Side-chain replacements in a nanobody against a PemK/MazF toxin

The target is a type II toxin-antitoxin system toxin of the PemK/MazF family from a Thorarchaeota archaeon, possibly one domain of the full protein. The binder is a nanobody, numbered sequentially along its chain. All structures and binding effects described here are computed predictions rather than measurements.

Target sequence: MKHIQVRIRDIVYFDLGETRGHETNKTRPCLVTAIPSEAPHGKGPAGMVVVLPLTSSQHNFWTEVRVRKKGKMKNDSFVLCHQIRALDSSRAERRIAEIGSREMKRVKQVLRIMLGI

Starting nanobody: QVQLQESGGGLVQAGGSLRLSCAASGRTDSIYITGWFRQAPGKEREFVAAINWIADNTYDADSVKGRFAISRDNAKNTVYLQMNSLKPEDTAVYYCAAARPGGKVDKPSNYDYWGQGTQVTVSS

Predicted structure:
Amino acid sequence: MKHIQVRIRDIVYFDLGETRGHETNKTRPCLVTAIPSEAPHGKGPAGMVVVLPLTSSQHNFWTEVRVRKKGKMKNDSFVLCHQIRALDSSRAERRIAEIGSREMKRVKQVLRIMLGI
Amino acid sequence: QVQLQESGGGLVQAGGSLRLSCAASGRTDSIYITGWFRQAPGKEREFVAAINWIADNTYDADSVKGRFAISRDNAKNTVYLQMNSLKPEDTAVYYCAAARPGGKVDKPSNYDYWGQGTQVTVSS
């Protein structure tokens, strides 16, 4: 597996590891939301990223944020803010797009309300 | 509290169009989801469409997808439901509802405030 550099607002395929049933290794597109070692007010741990998975299917949660198709995306997609997770940055496999600043602002607003901050 | 007022209902022939409005007033600063539901006689209240003011995202029931569009006007605290290609099975009382953030937008139990409803009748 090759490591790639990622930036906040990138949509990147990450190896999420575990599968269920008959599925093989699961690689999912995710939005890079934060990189702790690059935090503006102090260093966090290196080698970590905070991501939100994407799906092409709308599931009617208020915490879904639409992202328009761009870059190498195949379809409009939904950022699943309620599935926020931290990953080892070495799980990044392929960068496919960068979302717009307005889309990122909406994601941040949903996260703020969802997390109570 | 929050008050919701629907308008724009009426009688229309099949294939026609109507636009419903939902004006919100009162203490609206914590209301981030506005939805439309409908109830035909003898049936359960069913989800039609919703808009998330935070994510600027819309949600549609499969039965209306491609025919109905929800939108908003922030300056007026008003949400609209544009209904096109109306069918007799769209006949119902349409209710506007508002919620603080939480859960799925297509569940009536997640909505804190409800309007009185506006009748839509689609004749064949």

The starting design rests on a target loop, a neighboring strand and a helix. Along the loop, CDR3 residues G103 and V105 form backbone-to-backbone hydrogen bonds with target W62 and N60, respectively. Binder K104 lies against target F61, and binder D106 hydrogen bonds to N60. From CDR2, N52, T58 and Y59 add hydrogen bonds to the same loop, while A55 meets target V65 on the strand.

At the helix, binder I54 nestles against Q109, V110 and I113, and binder D56 forms a salt bridge with target R106. Binder Y32 and P101 also reach target I113. Each mutant below is built on the best design so far, the incumbent, and compared with it.

1. Y59L, P101S and D106W together give a mutant that is far inferior by the score. In the incumbent, Y59 lies against target Q58 and N60 and hydrogen bonds to the F61 backbone, P101 touches W62 and I113, and D106 bonds to N60. The mutant has no reliable pose. With an aromatic ring, a rigid proline and a negative charge all removed at once, no single replacement can be blamed.

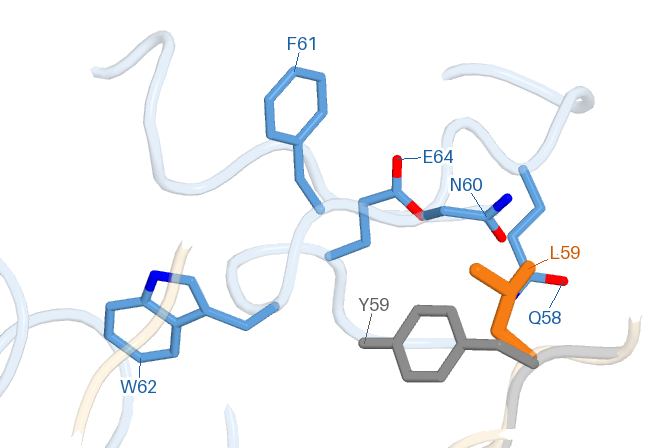
Y59L near target Q58, N60, F61, W62 and E64, with the mutant laid onto the earlier pose; the old side chain is gray, the new one orange and target residues blue. Dashes in these pictures mark polar contacts in a single prediction; the text goes by what most predictions agree on, which may be fewer bonds.

2. D106R alone is also far inferior by the score. The CDR3 aspartate offers a short, negatively charged hydrogen-bond acceptor to target N60, whereas arginine is long, positive and a donor. The mutant cannot be placed with confidence, which suggests that this site depends on the size or chemistry of aspartate.

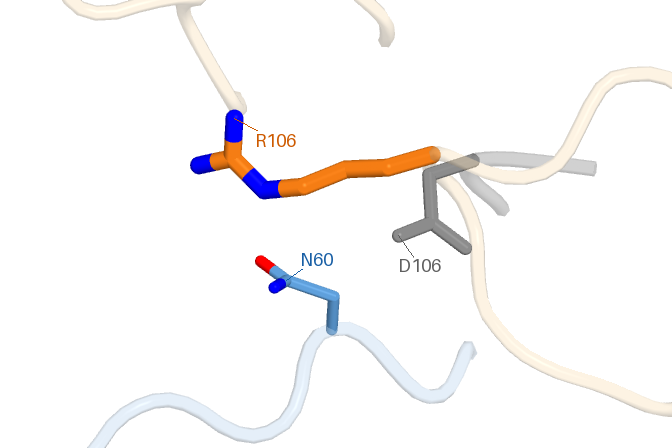
D106R beside target N60.

3. P101A leaves the score about level, and the incumbent stays. Alanine keeps the contact with target W62 but no longer reaches I113. Neither that contact nor the rigidity of proline appears essential at this point in CDR3.

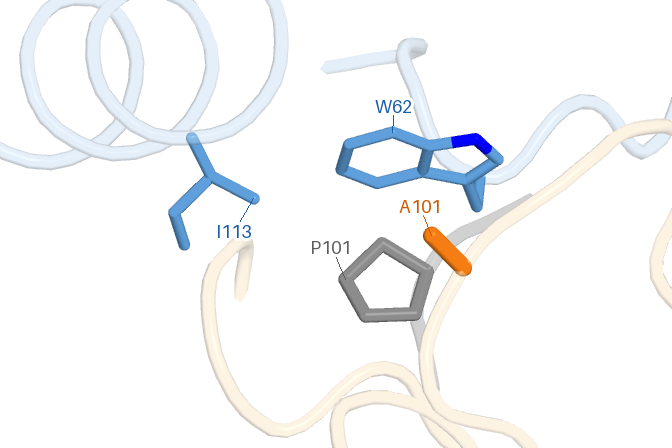
P101A with target W62 and I113.

4. The mutant carrying I33F and G102L is inferior by the score. Binder I33 in CDR1 and G102 in CDR3 only graze target W62 in the incumbent. Both replacements add hydrophobic bulk near that tryptophan, but no dependable pose emerges. Crowding is possible, though it cannot be traced to either position.

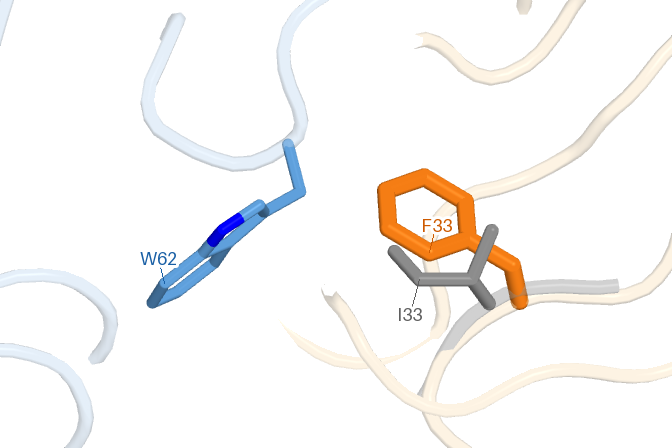
I33F near target W62.

5. Combining W53F and D56E in CDR2 proves superior by the score, and this mutant becomes the incumbent. Neither aromatic residue at 53 has a lasting contact with the target. Glutamate at 56 preserves the packing and salt bridge with target R106, using a side chain one carbon longer. Elsewhere, binder A55 loses its packing against target V65, and binder Y59 its bond to the F61 backbone. The contacts do not explain the gain, and the two replacements share the credit.

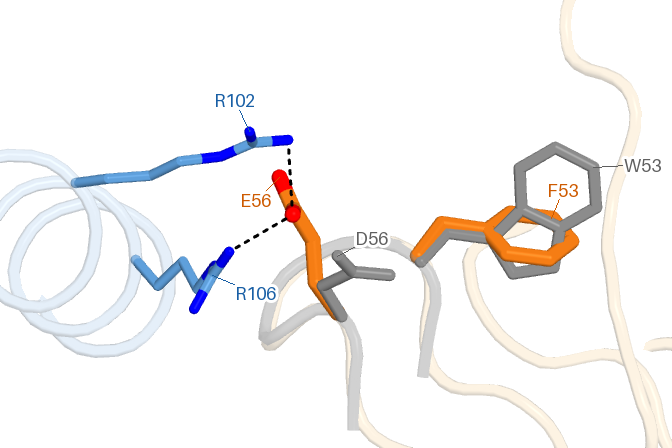
D56E and W53F, shown with target R102 and R106.

6. G102N is superior by the score and is carried forward. Like the glycine before it, this CDR3 asparagine only brushes target W62. Binder I54 now rests against W62, while binder P101 draws away from target I113. The benefit may be indirect, since replacing a flexible glycine can change how a loop settles.

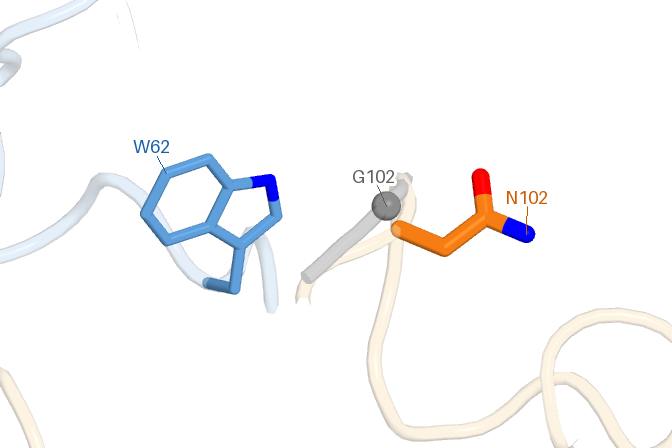
G102N next to target W62.

7. With N57M, the mutant is superior by the score and takes over as incumbent. The CDR2 asparagine made only glancing contact with target E64, R66 and F78. Methionine settles against V65, R66 and F78, and its flexible, nonpolar chain plausibly suits a patch formed by valine, an aromatic ring and the hydrocarbon stem of arginine. Binder I54 gains a backbone hydrogen bond to target Q109, although T58 loses its bond to target Q58 and V105 its packing against N60.

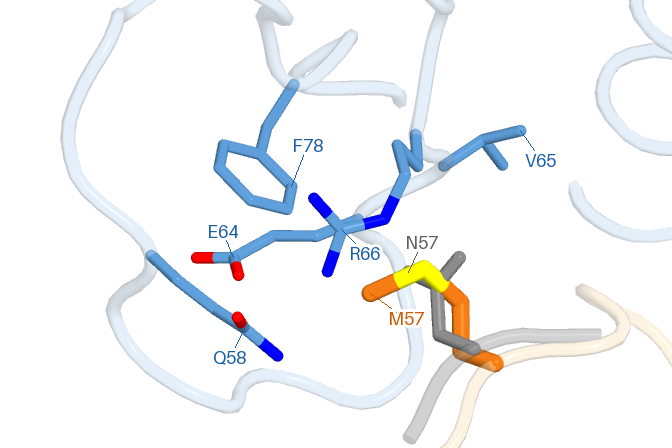
N57M with target Q58, E64, V65, R66 and F78.

8. N52D paired with A55V is far inferior by the score, and no trustworthy pose is found. Binder N52 hydrogen bonds to the backbone of target W62, and aspartate lacks its amide donor. Binder A55 lightly touches target W62, E64, V65, R106 and V110, so a branched valine may not fit among them. Either CDR2 replacement could be responsible.

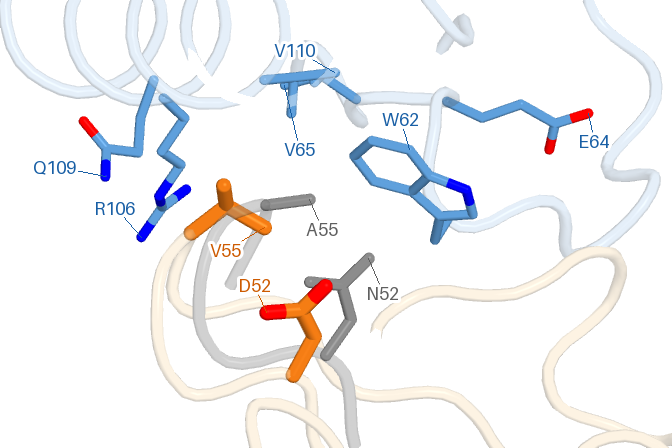
A55V and N52D among target W62, E64, V65, R106, Q109 and V110.

9. On its own, Y59L is inferior by the score. Leucine lies against target N60 just as tyrosine does, and binder I33 gains contact with target W62. The contacts offer no clear cause, though a flat aromatic ring may cover this part of the loop better than a branched aliphatic chain.

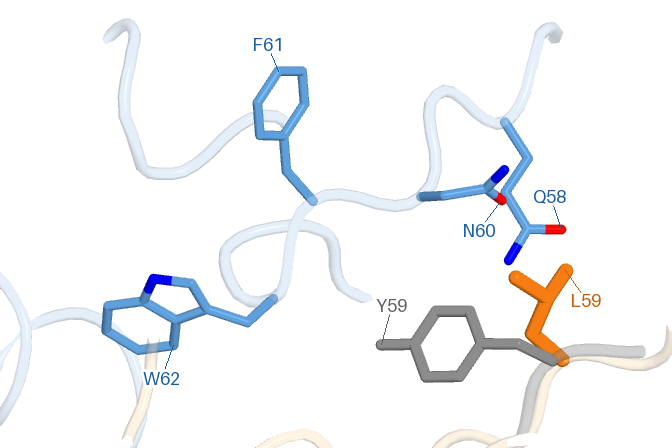
Y59L alongside target Q58, N60, F61 and W62.

10. P101A, now made on the current incumbent, is about equal by the score and is not kept. Proline and alanine both touch target W62, and binder I33 also comes to rest against it. As before, a methyl group seems sufficient here.

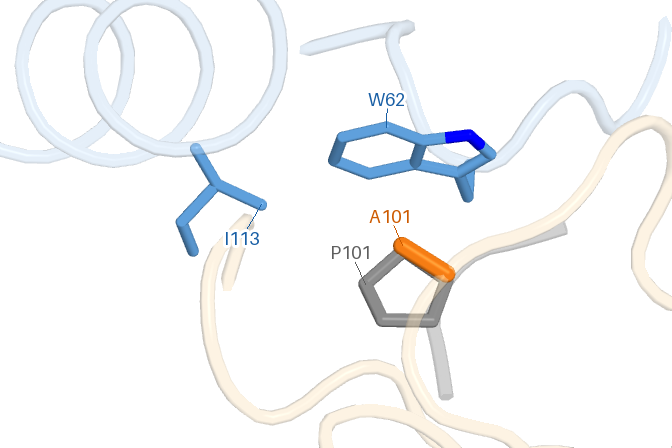
P101A shown with target W62 and I113.

11. V105Y produces a mutant far inferior by the score. Tyrosine retains the CDR3 backbone bond to target N60, packs against that residue and adds hydrogen bonds to Q58 and N60, but gives up valine's contact with W62. Binder I33 gains contact with W62, while Y59 loses its packing against N60 and I54 its bond to Q109. The large ring may displace its neighbors, and the extra hydrogen bonds do not bring stronger predicted binding.

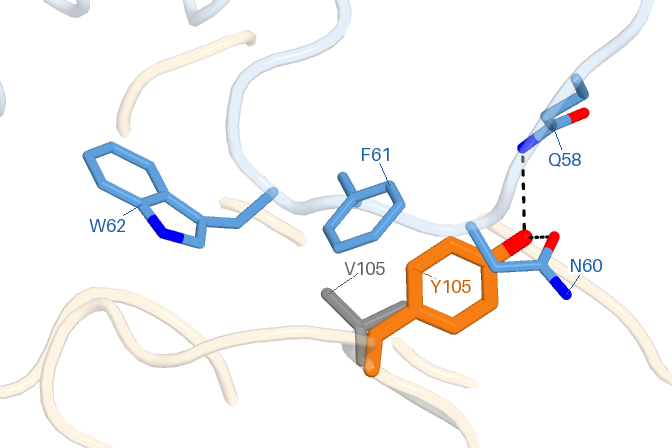
V105Y with target Q58, N60, F61 and W62.

12. The CDR3 replacements A99V, P101A and K104R are together superior by the score, and all three enter the incumbent. Position 99 has no persistent target contact before or after, and A101 still touches target W62. Lysine at 104 lay against target N60 and F61, while arginine keeps only F61, whose ring could suit its flat, charged end. Binder V105 regains packing against N60, and I54 loses its bond to Q109. Since P101A alone was neutral, the gain probably involves A99V or K104R, but neither is isolated.

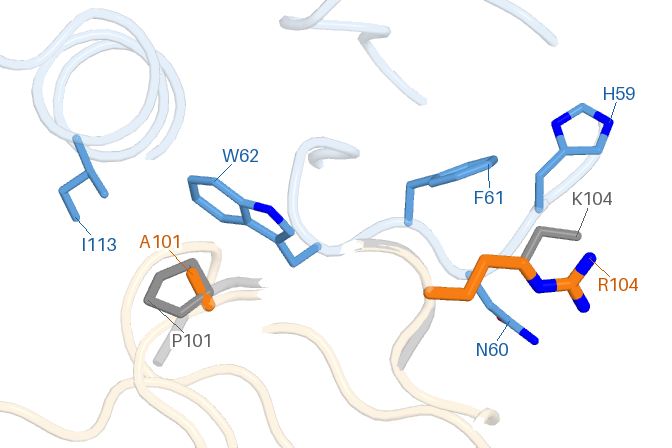
K104R and P101A near target H59, N60, F61, W62 and I113.

13. M57Q with G103V is far inferior by the score. Glutamine trades methionine's packing against target V65, R66 and F78 for a hydrogen bond to the R66 backbone. Valine at 103 keeps the backbone bond to target W62 and adds contact with F61. Binder I54 and N102 gain backbone bonds to target Q109 and W62, respectively, and binder E56 gains a salt bridge with target R102. These additions apparently fail to offset the lost nonpolar cover, strain from replacing glycine, or both.

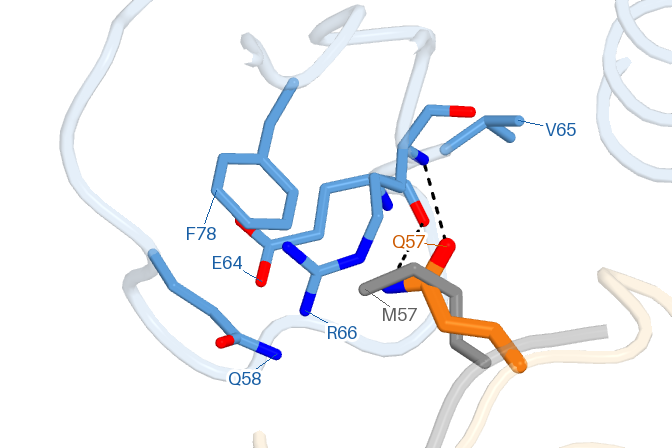
M57Q with target Q58, E64, V65, R66 and F78.

14. Introducing I54T and G103P leaves the mutant far inferior by the score, without a credible pose. Threonine puts a hydroxyl where isoleucine fitted against target Q109, V110 and I113. Proline restricts the CDR3 backbone and removes its amide hydrogen, just where G103 pairs with target W62. Both are plausible causes.

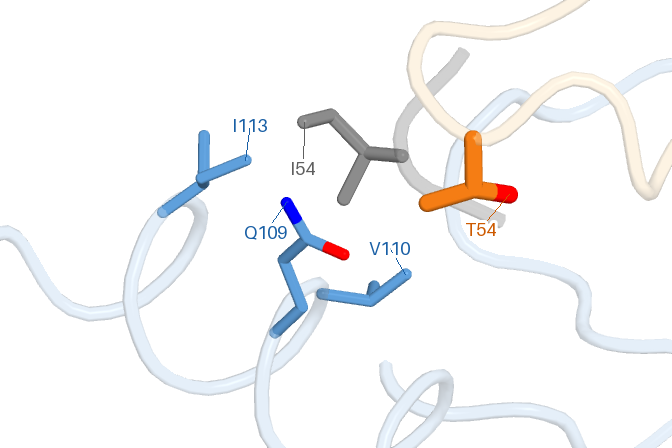
I54T facing target Q109, V110 and I113.

15. The combination of I54V, G103D and D106L is inferior by the score. Valine still meets target Q109, V110 and I113, and D103 retains the backbone bond to W62. Leucine at 106 touches target N60 but cannot reproduce aspartate's hydrogen bond. Binder V105 loses its packing against N60, while I33 gains contact with W62. A weakened hold on N60 could explain the decline, though the other two replacements may contribute.

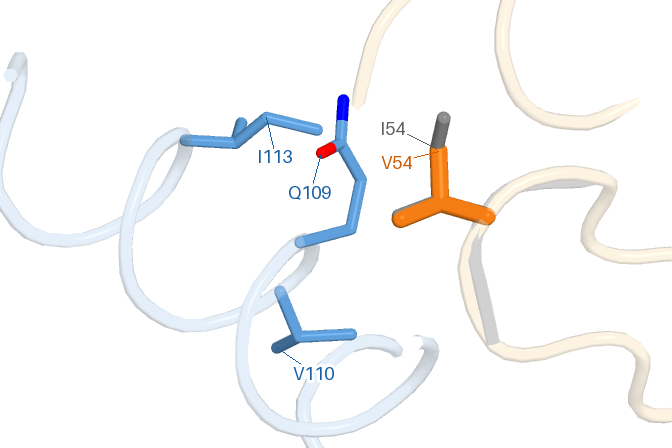
I54V beside target Q109, V110 and I113.

16. I54T together with R104G is far inferior by the score and yields no reliable pose. Threonine again makes the contact with the target helix more polar, and glycine removes the side chain that rested on target F61. Both mutants containing T54 fare badly, which casts suspicion on it, but each also alters CDR3.

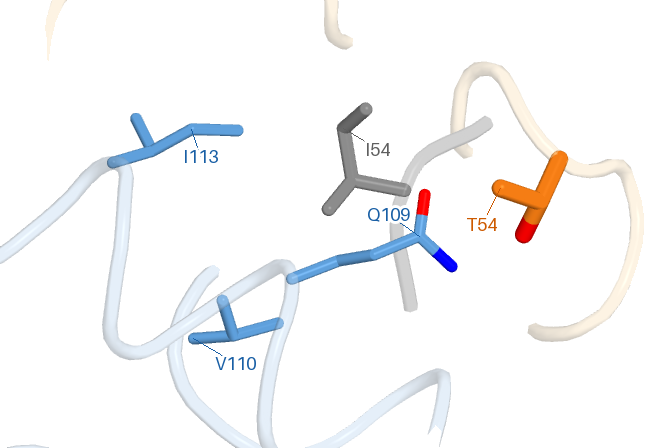
I54T near target Q109, V110 and I113, with the mutant laid onto the earlier pose.

17. I54V alone is roughly tied by the score, so isoleucine stays. Valine is one carbon smaller but remains branched and nonpolar, and it preserves the contacts with target Q109, V110 and I113. This tolerance suggests that the decline in mutant 15 comes mainly from G103D, D106L or both.

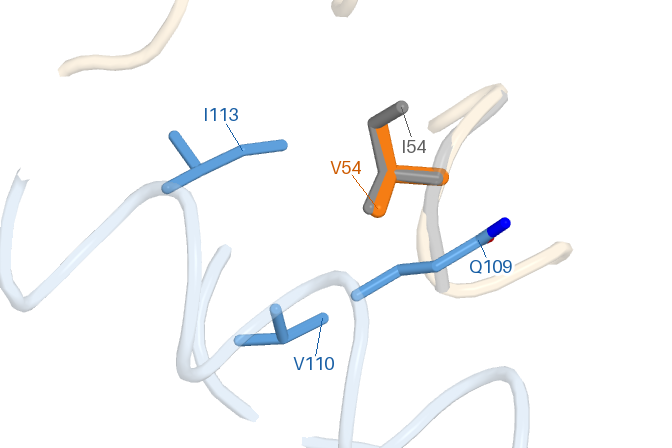
I54V with target Q109, V110 and I113.

18. Y32H plus R104L is inferior by the score. Histidine in CDR1 still touches target I113, leucine in CDR3 still touches F61, and binder I33 gains contact with W62. The preserved contacts leave the decline unexplained. The smaller ring at 32 or the loss of arginine's reach and charge at 104 might matter.

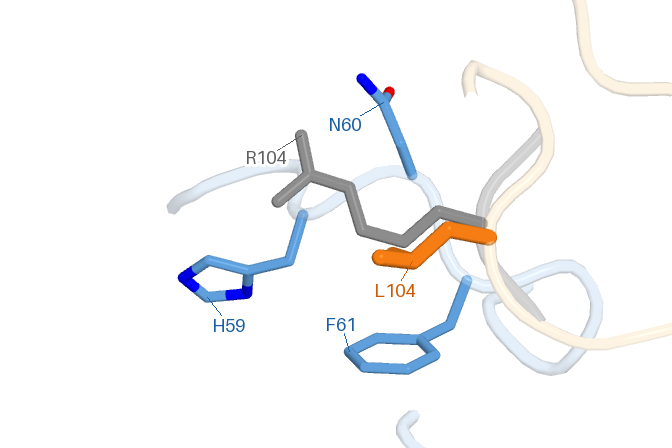
R104L near target H59, N60 and F61.

The best design overall is mutant 12, which carries W53F, D56E, N57M, A99V, P101A, G102N and K104R. It is far superior to the starting design by the score, and its interface is predicted with confidence.

Final nanobody: QVQLQESGGGLVQAGGSLRLSCAASGRTDSIYITGWFRQAPGKEREFVAAINFIAEMTYDADSVKGRFAISRDNAKNTVYLQMNSLKPEDTAVYYCAAVRANGRVDKPSNYDYWGQGTQVTVSS

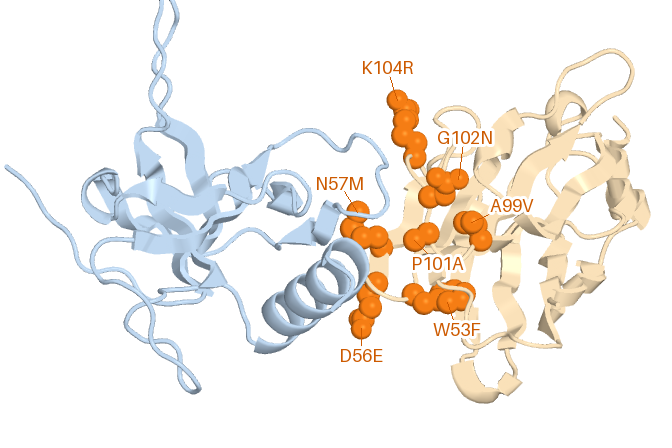
The whole final complex, with the target pale blue, the binder pale orange and side chains that differ from the start as orange spheres.

Against this target, the predictions favor a close fit along the loop from N60 to W62. Binder G103 and V105 supply backbone bonds, and N52 and D106 supply short polar side chains. The favored packing comes from tyrosine at 59 against target N60, compact valine at 105 against N60 and W62, and arginine at 104 against F61. Alanine or proline serves at 101. Asparagine is favored over glycine at 102, despite little direct contact.

On the strands, the predictions favor a flexible, nonpolar methionine at binder position 57, covering target V65, R66 and F78. On the helix, they favor isoleucine or valine at 54 against Q109, V110 and I113, with tyrosine retained at 32 beside I113 and an acidic residue at 56 facing target R106.

The clearest replacements to avoid in the binder are arginine at 106, tyrosine at 105 and leucine at 59. Threonine at 54, glutamine at 57, any replacement of G103 and the N52D and A55V pair are also suspect, though that evidence comes only from combinations. Added hydrogen bonds do not improve predicted binding in the mutants that give up existing nonpolar packing against the target's W62 or its V65, R66 and F78 patch.